Q: How does a small protein hold on to a surface where aromatic rings lie among charged side chains and exposed backbone? That is the problem at this site on the EFTu/EF1A C-terminal domain-containing translation elongation factor protein from Pragia fontium.

The target sequence is: MDRQKFIAEVCFYSHGQSCRQTAPNLTGGCYRPHFIVKDTADYLGVCFIDGDALELGKPVQALVETLYDGVNYQTLLQPGCAFFIAEGAAIVGQGKVIGLWQE

The starting design, an 86-residue minibinder, is: MSRFEKALRILREEKRRLENKPNLSPHERRVLDALTRIIEDMEKNPEEFEEKFRKKGPYNVLAKYFPAGEDPEDYETFMDFVRKIQ

In silico complex, binder last:
Amino acid sequence: MDRQKFIAEVCFYSHGQSCRQTAPNLTGGCYRPHFIVKDTADYLGVCFIDGDALELGKPVQALVETLYDGVNYQTLLQPGCAFFIAEGAAIVGQGKVIGLWQE
Amino acid sequence: MSRFEKALRILREEKRRLENKPNLSPHERRVLDALTRIIEDMEKNPEEFEEKFRKKGPYNVLAKYFPAGEDPEDYETFMDFVRKIQ
Repeated sequence: MDRQKFIAEVCFYSHGQSCRQTAPNLTGGCYRPHFIVKDTADYLGVCFIDGDALELGKPVQALVETLYDGVNYQTLLQPGCAFFIAEGAAIVGQGKVIGLWQE
Repeated sequence: MSRFEKALRILREEKRRLENKPNLSPHERRVLDALTRIIEDMEKNPEEFEEKFRKKGPYNVLAKYFPAGEDPEDYETFMDFVRKIQ
């Protein structure tokens, strides 16, 4: 499966609720955490391409791209799909899929 | 060779390589920490991990341990292990 882009609403947990002290940079393609799909517990590799100015504890919209084609992304690509955001063992936030990016 | 045995061999080789390196970058330190933790767990619970590798595959097993975040090299290194173990 080729890489797919989608819009997600994401919220990174506030100070003291996770290991993160600052918000990650959601632009430029450098931030590559895993999403853990809540319904299946599958780890899905993603890359954040762009996003609104991020503040811990506040939902923002982001453009996200799938990275690993050996995993079934069909559930992740459904609007309303809920997920955790993981950096290895650390859960740093959560979110949901808004819809596909059509360009 | 089982995927578990293959994984353990590959992970041990890289752990040894990093341990013998005189200076580690922050990325390499994160990788060495992850290798240390997953190898310890695999050695303590070999039957459990044999089952996990067989049922869930190397991606989902390794994803819990390896760094992933703001350094894209972390993801590339993780994927290199996944590809080697498959």

A: It has to cover nonpolar surface while finding partners for the polar groups it buries. The site is mostly loops, with a few strand residues. The target offers rings at H34, Y43 and Y68, positive charges at R20 and R32, and negative charges at D42, D69 and E87. All structures and outcomes here come from computation, and none reflects a measured affinity. Each mutant is built on, and compared with, the best design so far, called the reference.

Q: What does F49L do, in the binder's third helix?

A: It gives a predicted gain and becomes the reference. Neither phenylalanine nor leucine here keeps in contact with the target. Elsewhere, binder Y59 now rests against target V71 and binder Y75 against target H34, while binder K64 leaves target Y43. The smaller side chain may let the helices settle differently, but that is an inference.

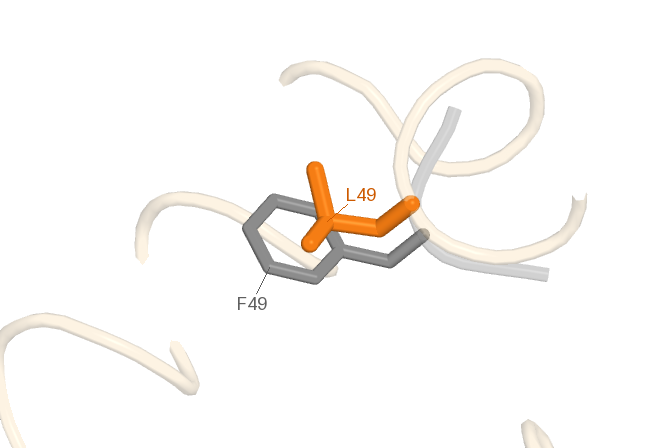
Binder replacement F49L, with the old side chain gray and the new one orange; target residues, blue in close-ups, are too distant to appear here. Dashes in these pictures mark polar contacts in a single prediction; the description keeps to bonds found in a majority of the models.

Q: What about Y75M with E76Y, in the fifth helix?

A: The calculation disfavors this pair. Binder Y75 lies against target R32, H34, G45 and L67; methionine keeps R32 and L67 and adds target Y68, but gives up the others. Binder E76 forms a salt bridge with target R32, whereas tyrosine finds no lasting partner. Binder Y59 also loses its hold on target H34. Either replacement could be responsible.

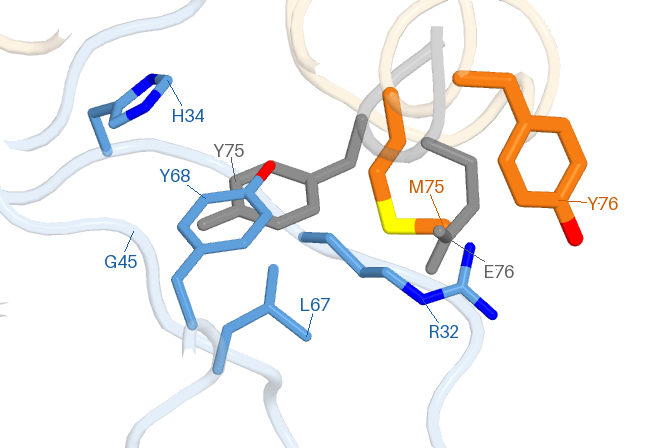
Y75M and E76Y beside target R32, H34, G45, L67 and Y68.

Q: And K56E, in the third helix?

A: That is a large predicted loss. In the reference, binder K56 makes a salt bridge with target D42 and a hydrogen bond to the backbone of target T40. Glutamate keeps neither, as might be expected when a positive donor becomes a negative acceptor. A new hydrogen bond from binder N60 to target D42 and renewed packing of binder K64 against target Y43 apparently do not compensate in this mutant.

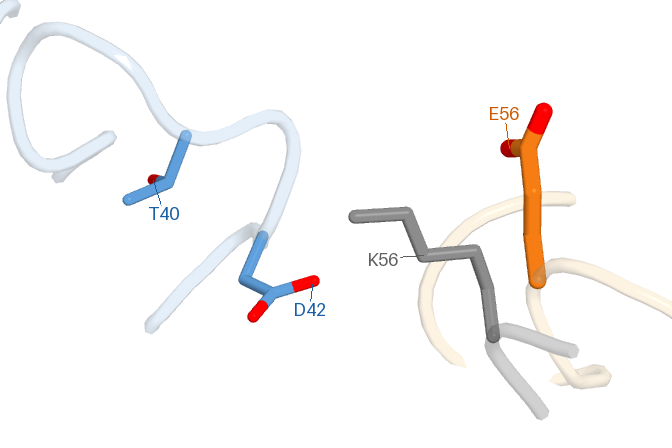
K56E shown with target T40 and D42.

Q: How does Y59T, in the fourth helix, fare with M79V in the fifth?

A: The mutant is far inferior by the score. Binder Y59 hydrogen-bonds to target H34 and the backbone of target G45, while its ring touches target H34, Y43 and V71. Threonine also has a hydroxyl, but much less reach, and touches only target Y68. Valine at binder position 79 keeps methionine's contact with that same residue. This suggests the lost tyrosine matters more, though the pair cannot establish it.

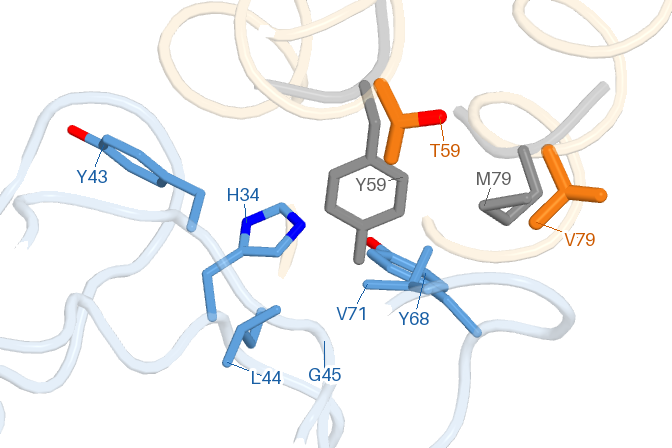
Y59T and M79V among target H34, Y43, G45, Y68 and V71.

Q: What happens with K64L in the fourth helix and F78L in the fifth?

A: Together they are predicted to be very damaging. Binder L64 keeps the main-chain hydrogen bond to target A89 and adds packing there. Binder F78 rests on target H34, but leucine only grazes H34 and target Y68. Losing contact between the rings is a plausible cost, although the two effects are not separated.

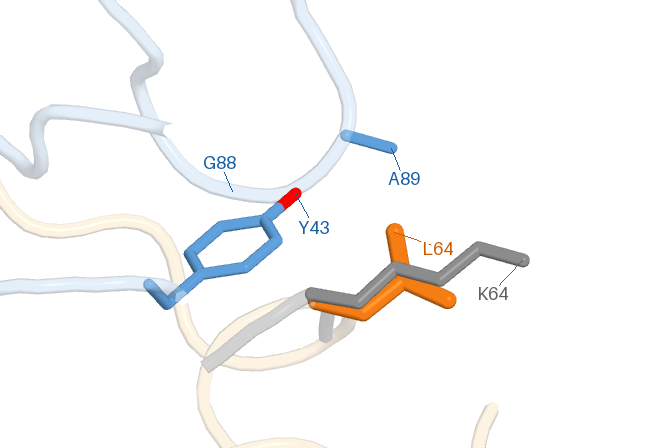
K64L near target Y43, G88 and A89.

Q: Suppose V61H, in the fourth helix, is combined with E70I in the following loop?

A: The calculation strongly disfavors that, and cannot place the binder reliably, so the new contacts are unknown. In the reference, binder E70 pairs with the charge of target R20 and lies against target P24 and Y31. Isoleucine cannot supply that salt bridge. Binder V61 has no persistent target contact, but histidine there might disturb the binder's own packing.

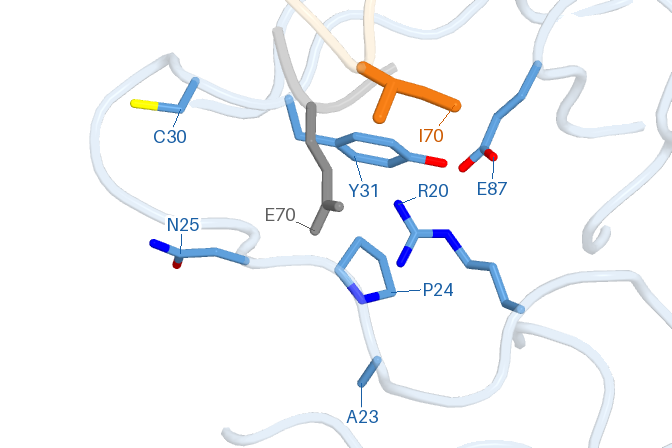
E70I with nearby target residues, including R20, P24, N25 and Y31.

Q: What does F66Y do in that loop?

A: It brings a large predicted loss. Either ring only brushes target G88, and the one contact lost is between binder Y59 and target V71. The contacts do not explain so large an effect from an added hydroxyl.

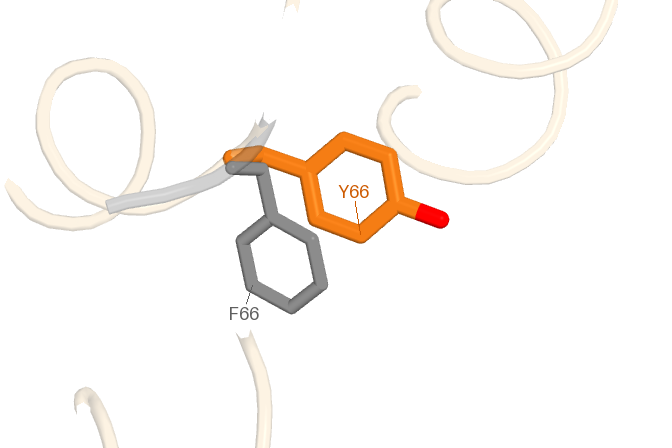
F66Y, with no target residue near enough to be drawn.

Q: And K56E together with the loop replacement A68P?

A: This mutant is superior by the score and becomes the reference, carrying F49L, K56E and A68P. Binder A68 touches only target P33, while proline also reaches target R32 and E87, and neighboring binder P67 now meets E87 too. Binder E56 again loses the lysine's contacts, and binder N60 and K64 again gain theirs. The backbone hydrogen bond between binder G69 and target R32 disappears, as does the contact of binder Y75 with target H34.

Since K56E alone is strongly disfavored, the improvement belongs to A68P in this background. Proline restricts the backbone and adds nonpolar surface, so it may hold the loop in a shape that fits. Its effect with binder K56 retained is unknown.

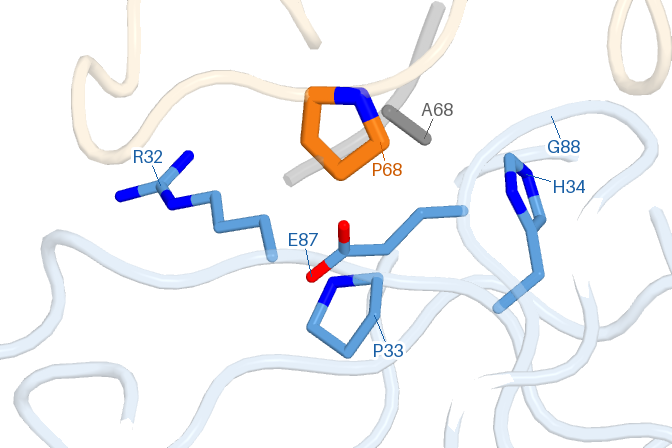
A68P beside target R32, P33, H34, E87 and G88.

Q: From that reference, what about A63L in the fourth helix with E76R in the fifth?

A: A large predicted loss follows, with no dependable model of the complex. Binder A63 sits against target Y43, where leucine may be too bulky. E76R turns the salt-bridge partner of target R32 into a like charge. Crowding, repulsion or both could contribute.

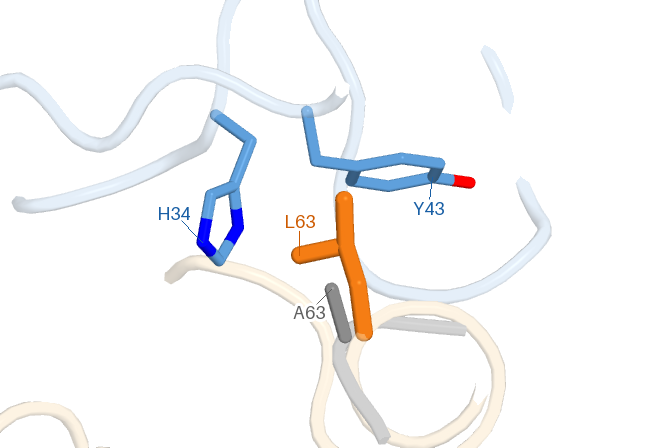
A63L overlaid on the reference pose, with target H34 and Y43.

Q: How do K64T and E70L fare?

A: They are strongly disfavored, and the binder's placement becomes uncertain. Binder K64 lies along target Y43 and shares a backbone hydrogen bond with target A89; threonine is shorter and less suited to a helix. In this reference, binder E70 bridges to target R20, touches target P24 and hydrogen-bonds to the backbone of target N25. A leucine side chain can make neither polar interaction, which may account for part of the loss.

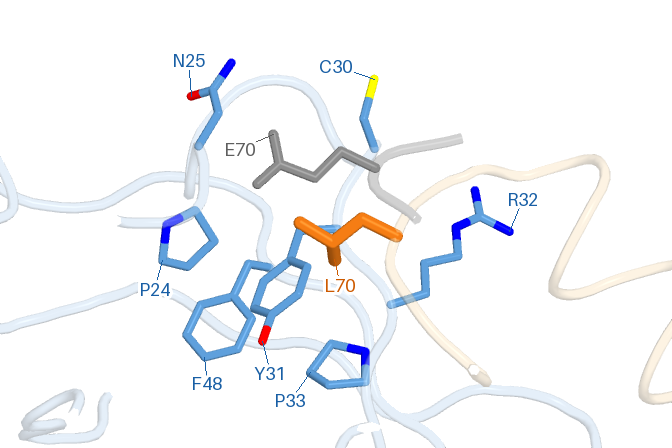
E70L laid onto the reference pose near target P24, N25, C30 and Y31.

Q: What about P67L alone, in the loop?

A: It is predicted to be highly damaging. Binder P67 rests against target E87, and with leucine no trustworthy arrangement emerges. Both side chains are nonpolar, so proline's compact shape or its restraint on the backbone is probably what matters.

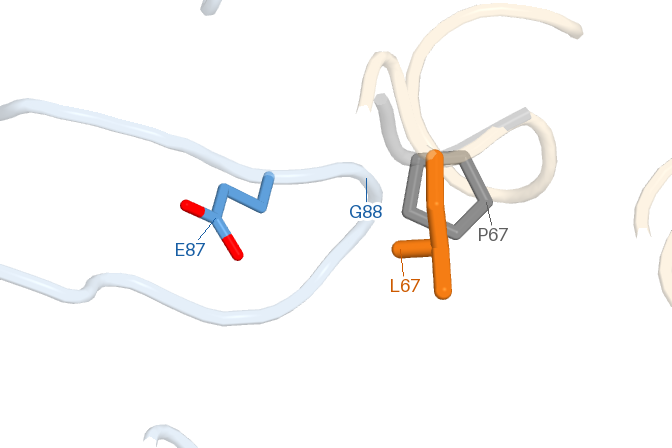
P67L next to target E87 and G88.

Q: And Y59L with E70L?

A: By the score, this is far inferior, and its binding geometry is unresolved. In the reference, binder Y59 hydrogen-bonds to target H34, D69 and the G45 backbone, and nestles among target H34, Y43, D69 and V71. Leucine lacks both the ring and the hydroxyl. E70L also removes the charge facing target R20, so the blame cannot be divided.

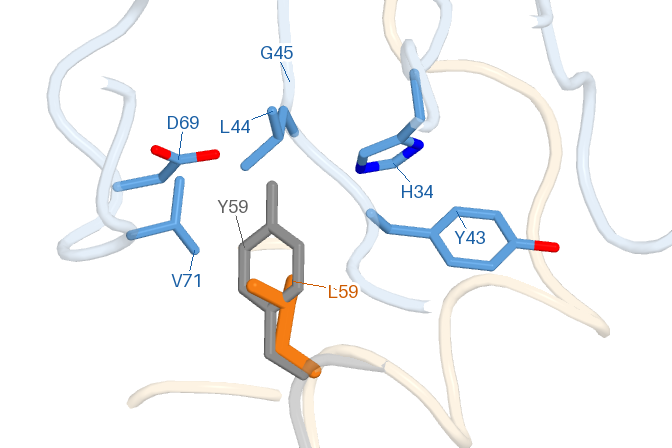
Y59L superimposed on the reference pose among target H34, Y43, G45, D69 and V71.

Q: What does Y59I do by itself?

A: It produces a large predicted loss, with no reliable placement on the target. Binder E70 is intact here, so replacing the tyrosine is enough. Along with the threonine and leucine mutants, this suggests the position needs a long, flat side chain with a polar tip, and that hydrophobicity alone is insufficient.

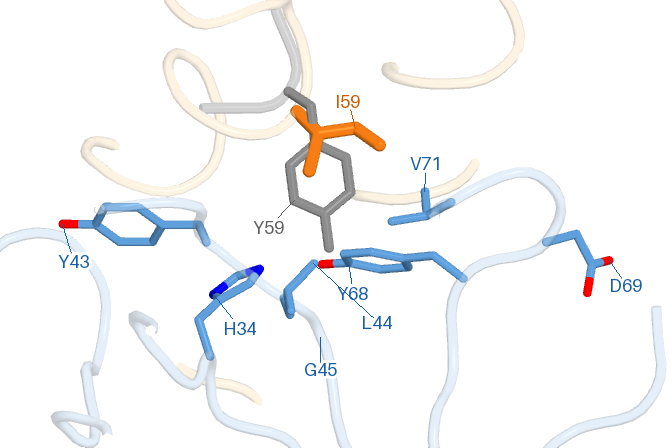
Y59I surrounded by target H34, Y43, G45, Y68, D69 and V71.

Q: How about K64R with E70P?

A: The calculation heavily disfavors the pair and leaves the complex ill-defined. Arginine preserves the charge of binder K64, though it may fit differently against target Y43. Proline removes the carboxylate that engages target R20 and N25, and may bend the loop unfavorably. Every mutant lacking binder E70 fares badly, but each also carries another replacement.

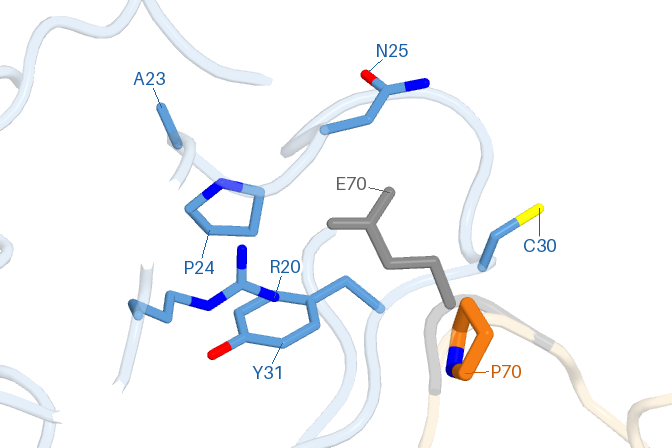
E70P placed on the reference pose with target R20, P24, N25 and Y31.

Q: What comes of F78L and M79R, neighbors in the fifth helix?

A: They are predicted to be severely damaging, and the new contacts cannot be read with confidence. In the reference, binder F78 touches target H34 and binder M79 touches target D69. Arginine might seem a natural partner for that aspartate, but proximity does not guarantee the geometry of a salt bridge. F78L recurs in a disfavored pair, which casts suspicion on it without isolating it.

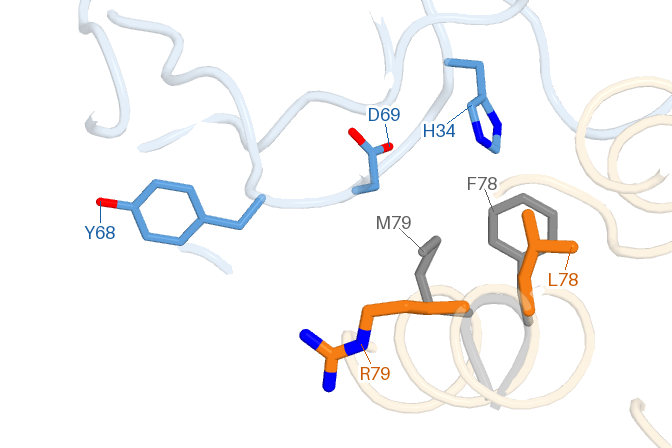
M79R and F78L overlaid on the reference pose beside target H34, Y68 and D69.

Q: And G69Q, in the loop?

A: The result is a large predicted loss, without a settled pose. Binder G69 only skims target C30 and Y31, so its contacts explain little. Glycine can adopt backbone angles that other residues resist, and the loop may need that freedom or simply lack room for glutamine.

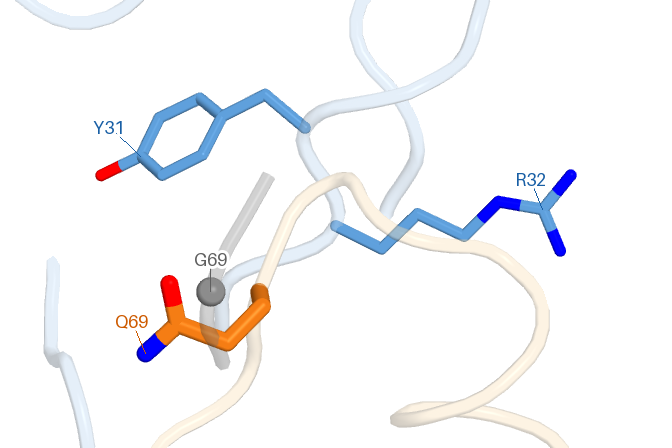
G69Q laid onto the reference pose near target Y31 and R32.

Q: What does A63M do?

A: It is far inferior by the score, and no convincing docked arrangement appears. The methyl group of binder A63 meets target Y43. Methionine is flexible and suits helices, so excess size is the likely problem, consistent with the mutant containing A63L.

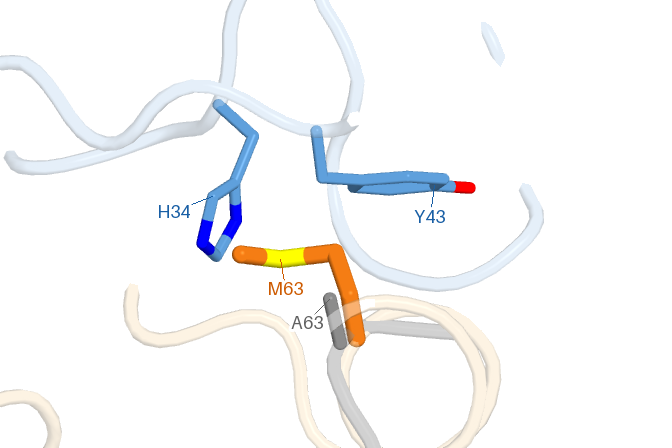
A63M superimposed on the reference pose with target H34 and Y43.

Q: Which design is best overall?

A: The one carrying F49L, K56E and A68P. It is far superior to the start by the score, and its interface is predicted with confidence, though whether it really binds is unknown.

Its sequence is: MSRFEKALRILREEKRRLENKPNLSPHERRVLDALTRIIEDMEKNPEELEEKFRKEGPYNVLAKYFPPGEDPEDYETFMDFVRKIQ

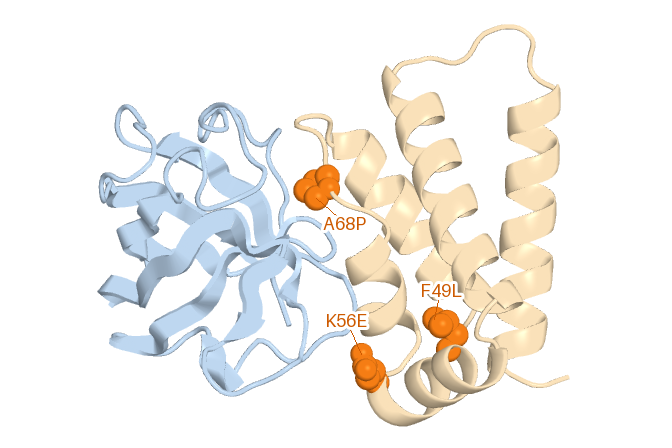
The whole final complex, with the target pale blue, the binder pale orange and side chains that differ from the start as orange spheres.

Q: So what does this target want from a binder?

A: The predictions favor a tyrosine at binder position 59, combining ring packing with hydrogen bonds around target H34, G45 and D69, and a small residue at 63 against target Y43. They favor proline, proline and glycine at binder positions 67 to 69, with the prolines covering target R32, P33 and E87. They also prefer binder L49 to phenylalanine and binder F66 to tyrosine, for reasons the contacts leave unclear.

Paired replacements give less direct support for acidic residues at binder positions 70 and 76, facing target R20 and R32, for aromatic rings at 75 and 78, and for keeping binder K64 and M79. Binder N60 adds modelled hydrogen bonds to target D42 and Y43, but is never varied. Binder E56 is carried along with no evidence that it helps.

The calculation argues against adding bulk at binder positions 63 or 69, exchanging the interface rings for aliphatic side chains, and removing the negative charges that face the target's arginines.